# Substitutions in a minibinder against pyridoxal phosphate homeostasis protein

The target is pyridoxal phosphate homeostasis protein from Alphaproteobacteria.

Target sequence: MSYSISQNLSNIQQRITDACLQNARSPQEVNLVAVSKFHPQAAVEAALKAGQRLFGENRVQEATAKFPALKEAYPDLQLHIIGGLQTNKAVEACRIANMIETLDRPSLADALEKASQKIGRLPDLLIQVNTGNEPQKYGIPKEEAEFFIESSLNRFGKKIRGLMCIPPEEENPIPHFHYLKSLAKKNNLPVISMGMSADFELAIQEGATLVRVGSAIFGNRPAS

Starting binder sequence: SDEDEEDLPPEEKRMRRRERIVREKAKQLAKEEGLSQKIAISAIQVVIDPKLFDFAKSILSKKDFKIFKKALKKLTKEVEAAL

Here is the predicted structure of the unmutated complex.
Amino acid sequence: MSYSISQNLSNIQQRITDACLQNARSPQEVNLVAVSKFHPQAAVEAALKAGQRLFGENRVQEATAKFPALKEAYPDLQLHIIGGLQTNKAVEACRIANMIETLDRPSLADALEKASQKIGRLPDLLIQVNTGNEPQKYGIPKEEAEFFIESSLNRFGKKIRGLMCIPPEEENPIPHFHYLKSLAKKNNLPVISMGMSADFELAIQEGATLVRVGSAIFGNRPAS
Amino acid sequence: SDEDEEDLPPEEKRMRRRERIVREKAKQLAKEEGLSQKIAISAIQVVIDPKLFDFAKSILSKKDFKIFKKALKKLTKEVEAAL
């Protein structure tokens, strides 16, 4: 990687801005989630010094190791959990996250409800939908999504902010993005998290409000 | 990597296996009994999380709720037998 984290962030942000304008959208409609999984705290701090405030982590344990001191130094830091969440990690996730993007099953909803009652805090939630219906992948099955959205709104109210998807890697993502946008609109949900390093411009075209970018910002993950 | 079932605690593996079985058995039951998609999905979600029973009651007609209760009872037995 010949560019610094600061230069990479500037480049990604310019690409987001250009994609928004090309689609008659305000750049303020789309926020970048800097995906910091596998990168050390120093890399996150470099991104913070460059002005980035929104980060995504897959695993609660990694987030808990990296983010508490940074949140003290940067009180406006926002952390999303963007990986599949085990029910036994719900309490820790509720403590550390500003948003959990991966609510995808009733057992996790139950665990998050219990965790929030225990600690008095619930982050904002996105429902992850398995738009490809890949049985071994995270996300609520498409045919169950409307029931799960309705029941989650009943359970959590305004904490349900939107939807998330990760389309199958080998498929054209546009139909998946279109489906997620349509489902979010039908349910009056404002946050649409979709699009990653290879396809976030297409996701912006299709209505994304959060895009998740990792290695294009931080470089390849460190060895070991 | 980001995986998944292989790294999960035994209790989480059991819950995910149960959820897969619920969906498999519900698909079979829906085909056998001609259940509407709404009834079948309601039964799936309530077997997975019994706290959703009253929510299911609130979104189903009285007729559909009677069918749902029969489906829920049978699905629960079939899932228990498969576990």
């Amino acid at each position: 990687m010949s560019y610094s984290i600061s230069q990479n962030l500037s480049n990604i942000q310019q690409r987001i801005t250009d994609a928004c304008l090309q689609n008659a959208r305000s750049p303020q409609e789309v926020n970048l989630v800097a995906v910091s999984k596998f990168h050390p705290q120093a890399a996150v701090e470099a991104a913070l010094k460059a002005g980035q405030r929104l980060f995504g982590e897959n695993r609660v344990q990694e987030a808990t190791a990296k983010f508490p001191a940074l949140k003290e130094a940067y009180p406006d830091l926002q952390l999303h959990i963007i990986g599949g969440l085990q029910t036994n990690k719900a309490v820790e996730a509720c403590r550390i996250a500003n948003m959990i993007e991966t609510l995808d099953r009733p057992s996790l909803a139950d665990a998050l409800e219990k965790a929030s009652q225990k600690i008095g805090r619930l982050p904002d939630l996105l429902i992850q939908v398995n738009t490809g219906n890949e049985p071994q992948k995270y996300g609520i099955p498409k045919e169950e999504a409307e029931f799960f959205i309705e029941s989650s709104l009943n359970r959590f109210g305004k904490k349900i902010r939107g939807l998330m998807c990760i389309p199958p890697e080998e498929e054209n993502p546009i139909p998946h993005f279109h489906y997620l946008k349509s489902l979010a609109k039908k349910n009056n949900l404002p946050v649409i998290s979709m699009g990653m390093s290879a396809d976030f411009e297409l996701a912006i075209q299709e209505g994304a409000t959060l895009v998740r970018v990792g290695s294009a910002i931080f470089g390849n993950r460190p060895a070991s | 990597s980001d995986e998944d079932e292989e790294d999960l605690p035994p209790e989480e593996k059991r819950m995910r296996r149960r959820e897969r079985i619920v969906r498999e058995k519900a698909k079979q039951l829906a085909k056998e009994e001609g259940l509407s998609q709404k009834i079948a999905i309601s039964a799936i979600q309530v077997v997975i999380d019994p706290k959703l029973f009253d929510f299911a009651k609130s979104i189903l007609s009285k007729k559909d709720f009677k069918i749902f209760k029969k489906a829920l009872k049978k699905l629960t037995k079939e899932v228990e037998a498969a576990l």

All structures and binding effects described here are computed predictions rather than measurements.

## Round 1: E19H/F55Q

What does E19H/F55Q, in binder helices 1 and 3, do to the starting design?

Result: The pair is predicted to be deleterious, so the starting design remains the current lead. Binder E19 hydrogen-bonds to target S107, whereas H19 finds no lasting partner. Binder F55 rests against target F147, E150, S151 and N154; Q55 adds a hydrogen bond to the F147 backbone but loses E150 and N154. Either substitution could be responsible.

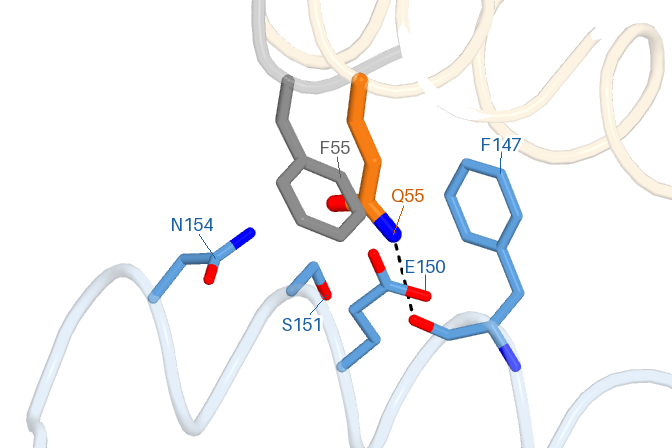
F55Q, with the old side chain in gray, the new one in orange, and target F147, E150, S151 and N154 in blue. These views use one predicted model apiece and draw its polar contacts as dashes; the text goes by what most predictions agree on, which may be fewer bonds.

## Round 2: Q45R/F55I

How does the binder fare with Q45R/F55I, in helices 2 and 3?

Result: The prediction is strongly deleterious, and the pair is dropped. In the current lead, Q45 touches target P106 and F147 and hydrogen-bonds to E144, while binder F55 also covers F147. The variant cannot be placed reliably on the target, so disruption of this shared patch is only a possible explanation.

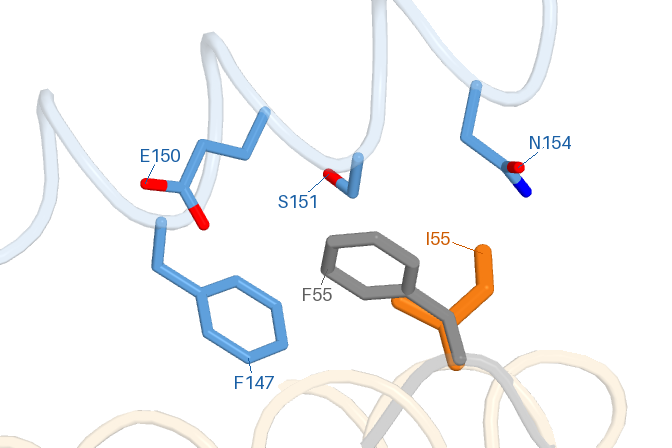
F55I, overlaid on the earlier design's pose, with target F147, E150, S151 and N154.

## Round 3: P9S

What follows from P9S, in the binder's N-terminal loop?

Result: P9S is predicted to be strongly beneficial and enters the current lead. Proline only rests against target Q86, whereas serine hydrogen-bonds to it through the binder backbone. Nearby, the backbones of binder D4 and E5 gain hydrogen bonds to target R59, and D4 forms a salt bridge with target R221. Removing the rigid proline ring probably lets the loop settle against the target.

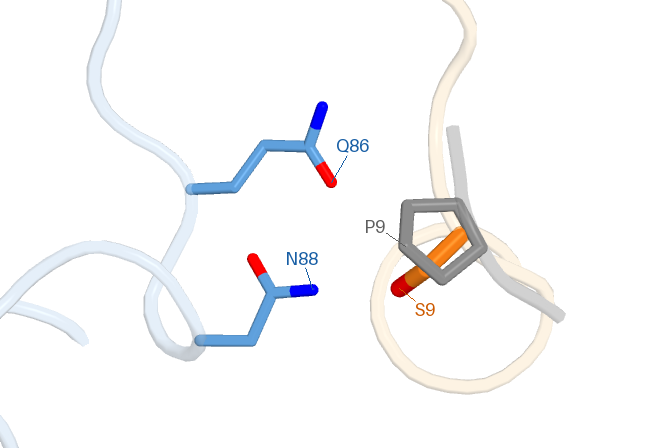
P9S beside target Q86 and N88.

## Round 4: D7N

What is the effect of D7N, in the same loop?

Result: It is predicted to be neutral, and D7 stays. Both residues hydrogen-bond to target Q86 through their backbone, which may explain why the side chain's charge matters little.

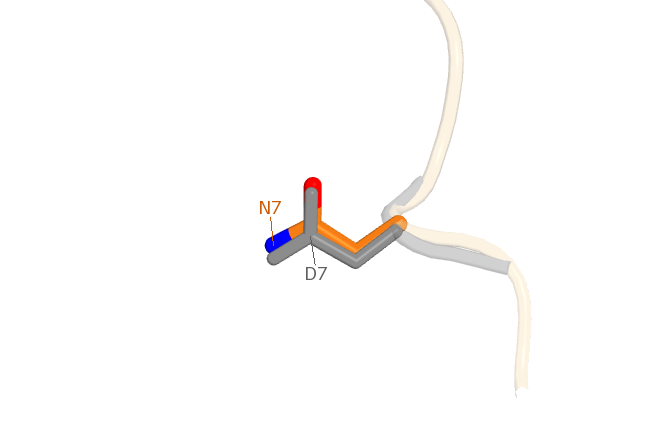
D7N, with no target residue near enough to draw.

## Round 5: Q37K

How does Q37K, in binder helix 2, compare with the current lead?

Result: The predicted effect is neutral, so Q37 is retained. Glutamine only grazes target E143, and lysine makes no persistent contact despite its complementary charge.

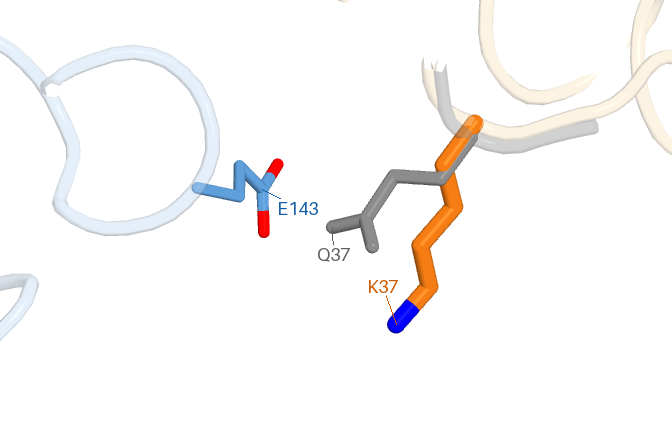
Q37K near target E143.

## Round 6: E19W/F55W

What happens with E19W/F55W, in binder helices 1 and 3?

Result: This pair is predicted to be strongly deleterious and is discarded. It replaces the binder glutamate that bonds to target S107 and the phenylalanine lying on target F147. Tryptophan may be too bulky at either site, but the model offers no trustworthy arrangement in which to check.

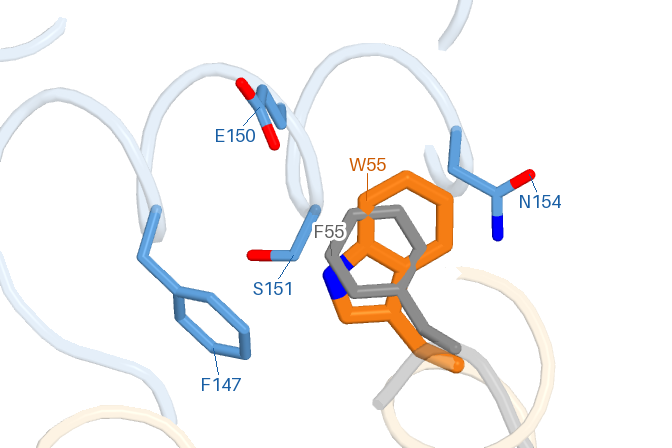
F55W with target F147, E150, S151 and N154.

## Round 7: I48Q

What does I48Q do in binder helix 2?

Result: The substitution is predicted to be beneficial and joins P9S in the current lead. Both side chains lie against target P106, so the direct contact does not explain the gain. Elsewhere, binder R16 gains a hydrogen bond to target Y138, and binder E19 trades its bond to target S107 for a salt bridge with R105. The benefit may therefore be indirect.

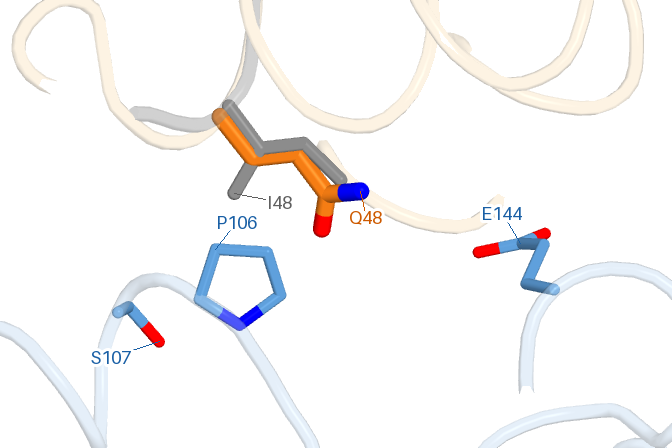
I48Q with target P106, S107 and E144.

## Round 8: S9N/M15S

How does S9N/M15S, in the binder's N-terminal loop and helix 1, turn out?

Result: Together they are predicted to be neutral, and neither is kept. Binder N9 preserves the backbone bond to target Q86, while its side chain bonds to N88 instead of Q86. Binder M15 leans on target T87, but the smaller S15 only brushes S107, and binder R16 loses target Y138. The preserved backbone bond may be what matters at position 9.

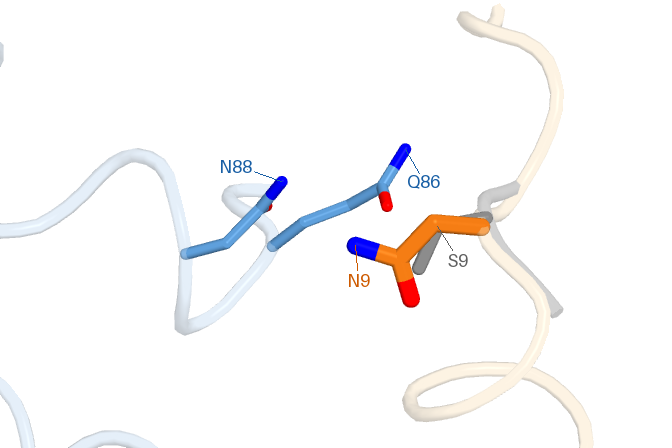
S9N beside target Q86 and N88.

## Round 9: I41R/I59N

What comes of I41R/I59N, in binder helices 2 and 3?

Result: A strongly deleterious effect is predicted, and both isoleucines stay. Each lies against target F147, with I41 also touching E143 and E144. Binder R41 contacts only E143, including a hydrogen bond to its backbone, and binder N59 scarcely reaches F147 or E150. Losing hydrophobic cover over the aromatic ring is a likely cause, though the substitutions cannot be judged separately.

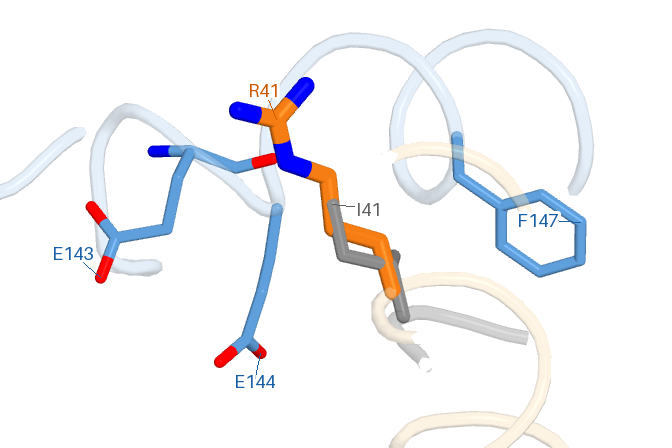
I41R with target E143, E144 and F147.

## Round 10: K51Y

How does the binder respond to K51Y, in helix 3?

Result: K51Y is predicted to be strongly deleterious and is set aside. Lysine forms salt bridges with target D110 and E113, despite the nearby positive charge of target K114. Tyrosine cannot supply that pairing, which may be why the variant has no dependable modelled position.

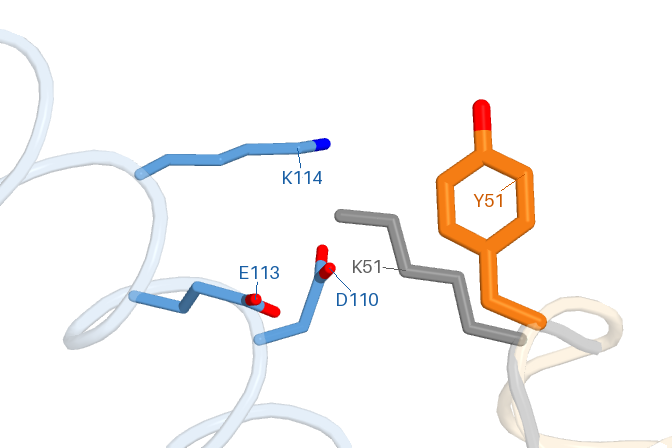
K51Y, overlaid on the earlier design's pose, with target D110, E113 and K114.

## Round 11: L8M

What does L8M do in the binder's N-terminal loop?

Result: The prediction is neutral, and L8 remains. Leucine sits against target Q86, while methionine only skims Q86 and Y138. Binder E5 and E6 gain hydrogen bonds to the target backbone at G84 and V60, but binder R16 loses its bond to Y138. These shifts may cancel out.

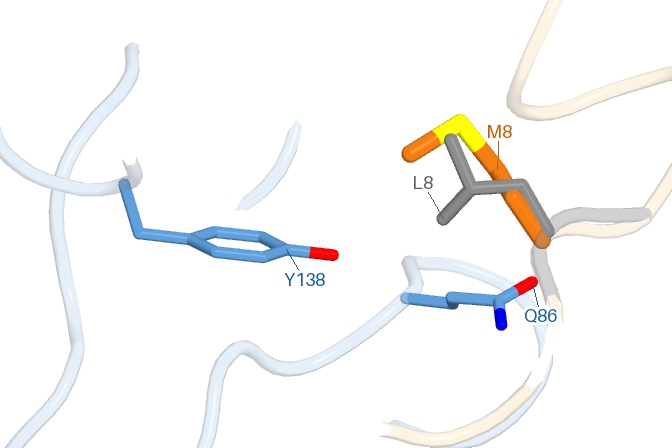
L8M near target Q86 and Y138.

## Round 12: D49I

What is the outcome of D49I, in the loop between binder helices 2 and 3?

Result: It is predicted to be strongly deleterious and is not adopted. Aspartate touches target P106 and forms a salt bridge with R155, although it lies near the like-charged D110. Isoleucine keeps P106, loses the bridge and presses against D110; binder E19 also loses its bridge to target R105. A nonpolar group against the D110 carboxylate is plausibly costly.

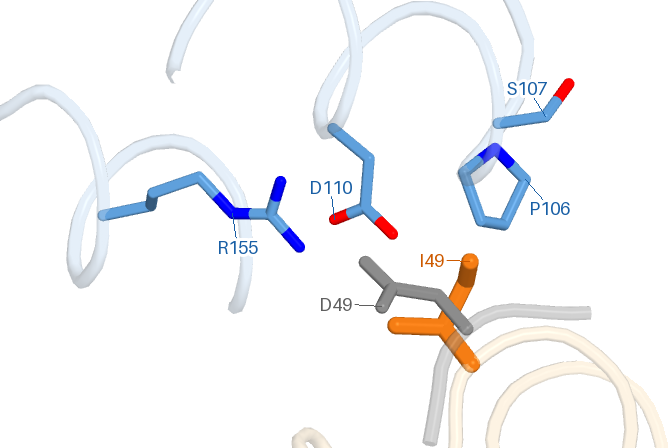
D49I with target P106, S107, D110 and R155.

## Round 13: I44V

How does I44V, in binder helix 2, affect the design?

Result: The shorter side chain is predicted to be neutral, and the current lead stands. Isoleucine and valine both make only marginal contact with target E144.

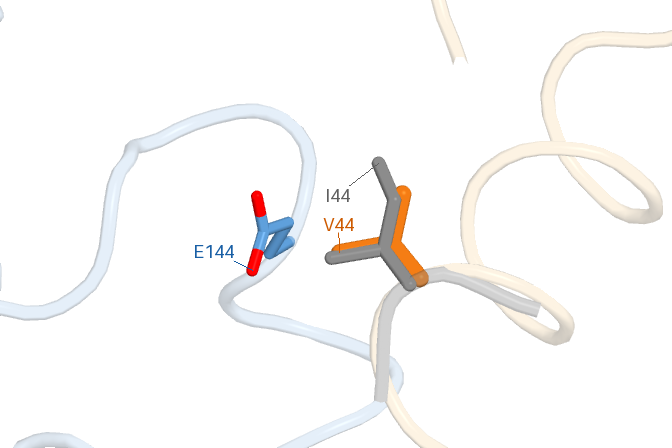
I44V near target E144.

## Round 14: I44N

What about I44N at the same position?

Result: This too is predicted to be neutral, so I44 stays. Asparagine turns the marginal contact with target E144 into a hydrogen bond. Binder E19 gains a bond to target S107 and binder K27 a salt bridge with target E143, while binder R16 loses its bond to target Y138. Added polar contacts need not improve predicted binding, perhaps because they replace bonds to water.

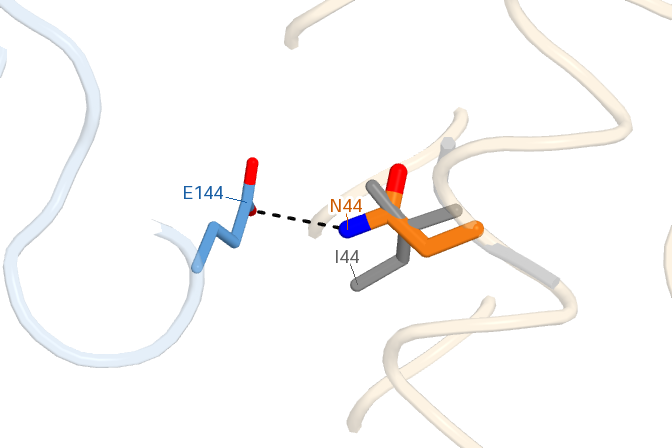
I44N near target E144.

## Round 15: K27H/D49S

What does K27H/D49S do, in binder helix 1 and the loop after helix 2?

Result: The pair is predicted to be beneficial and is carried forward. Binder K27 has no stable partner, whereas H27 hydrogen-bonds to target E143. Binder S49 still touches target P106 and replaces the like-charge encounter with D110 by a hydrogen bond. The salt bridges from binder D49 to target R155 and from binder K51 to D110 disappear. Either substitution may drive the gain, but losing the R155 bridge seems insufficient to explain the D49I outcome.

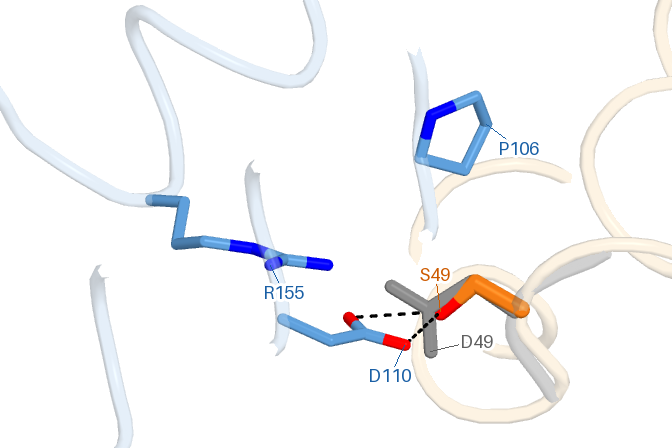
D49S with target P106, D110 and R155.

## The design with P9S/K27H/I48Q/D49S

The best design overall carries P9S/K27H/I48Q/D49S. The combination is predicted to be strongly beneficial relative to the start, and its interface is modelled with confidence.

Final sequence: SDEDEEDLSPEEKRMRRRERIVREKAHQLAKEEGLSQKIAISAIQVVQSPKLFDFAKSILSKKDFKIFKKALKKLTKEVEAAL

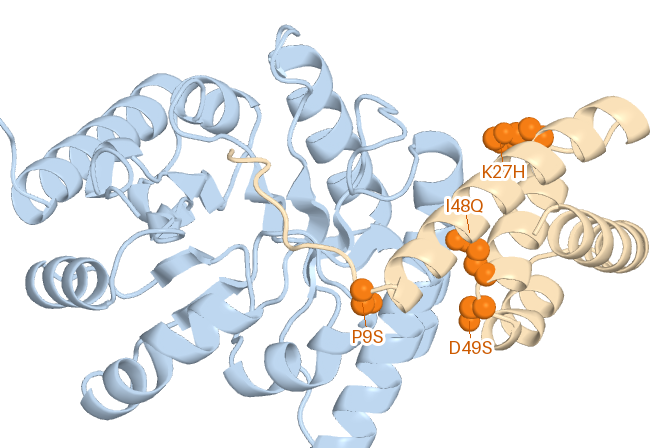
The final complex, with the target in pale blue, the binder in pale orange and the side chains that differ from the start as orange spheres.

## What this target wants from a binder

The predictions favor hydrophobic cover for target F147 from binder I41, F55 and I59. Around it they favor polar partners for the target's acids: binder R23 and Q45 for E144, and possibly H27 for E143.

Near target P106, they favor glutamine at binder position 48, a small polar residue at 49, and a positive side chain at 51 that reaches target E113. In helix 1, the acidic binder residues E12 and E19 pair with target R105.

In the N-terminal loop, they favor a backbone free to hydrogen-bond with target Q86 and R59, with serine preferred to proline at binder position 9. Binder positions 7, 8, 37 and 44 tolerate the substitutions tried.

The predictions argue against isoleucine at binder position 49 and tyrosine at 51. With less certainty, because these substitutions come in pairs, they also discourage polar residues at 41 and 59, arginine at 45, and the tested replacements of binder E19 and F55.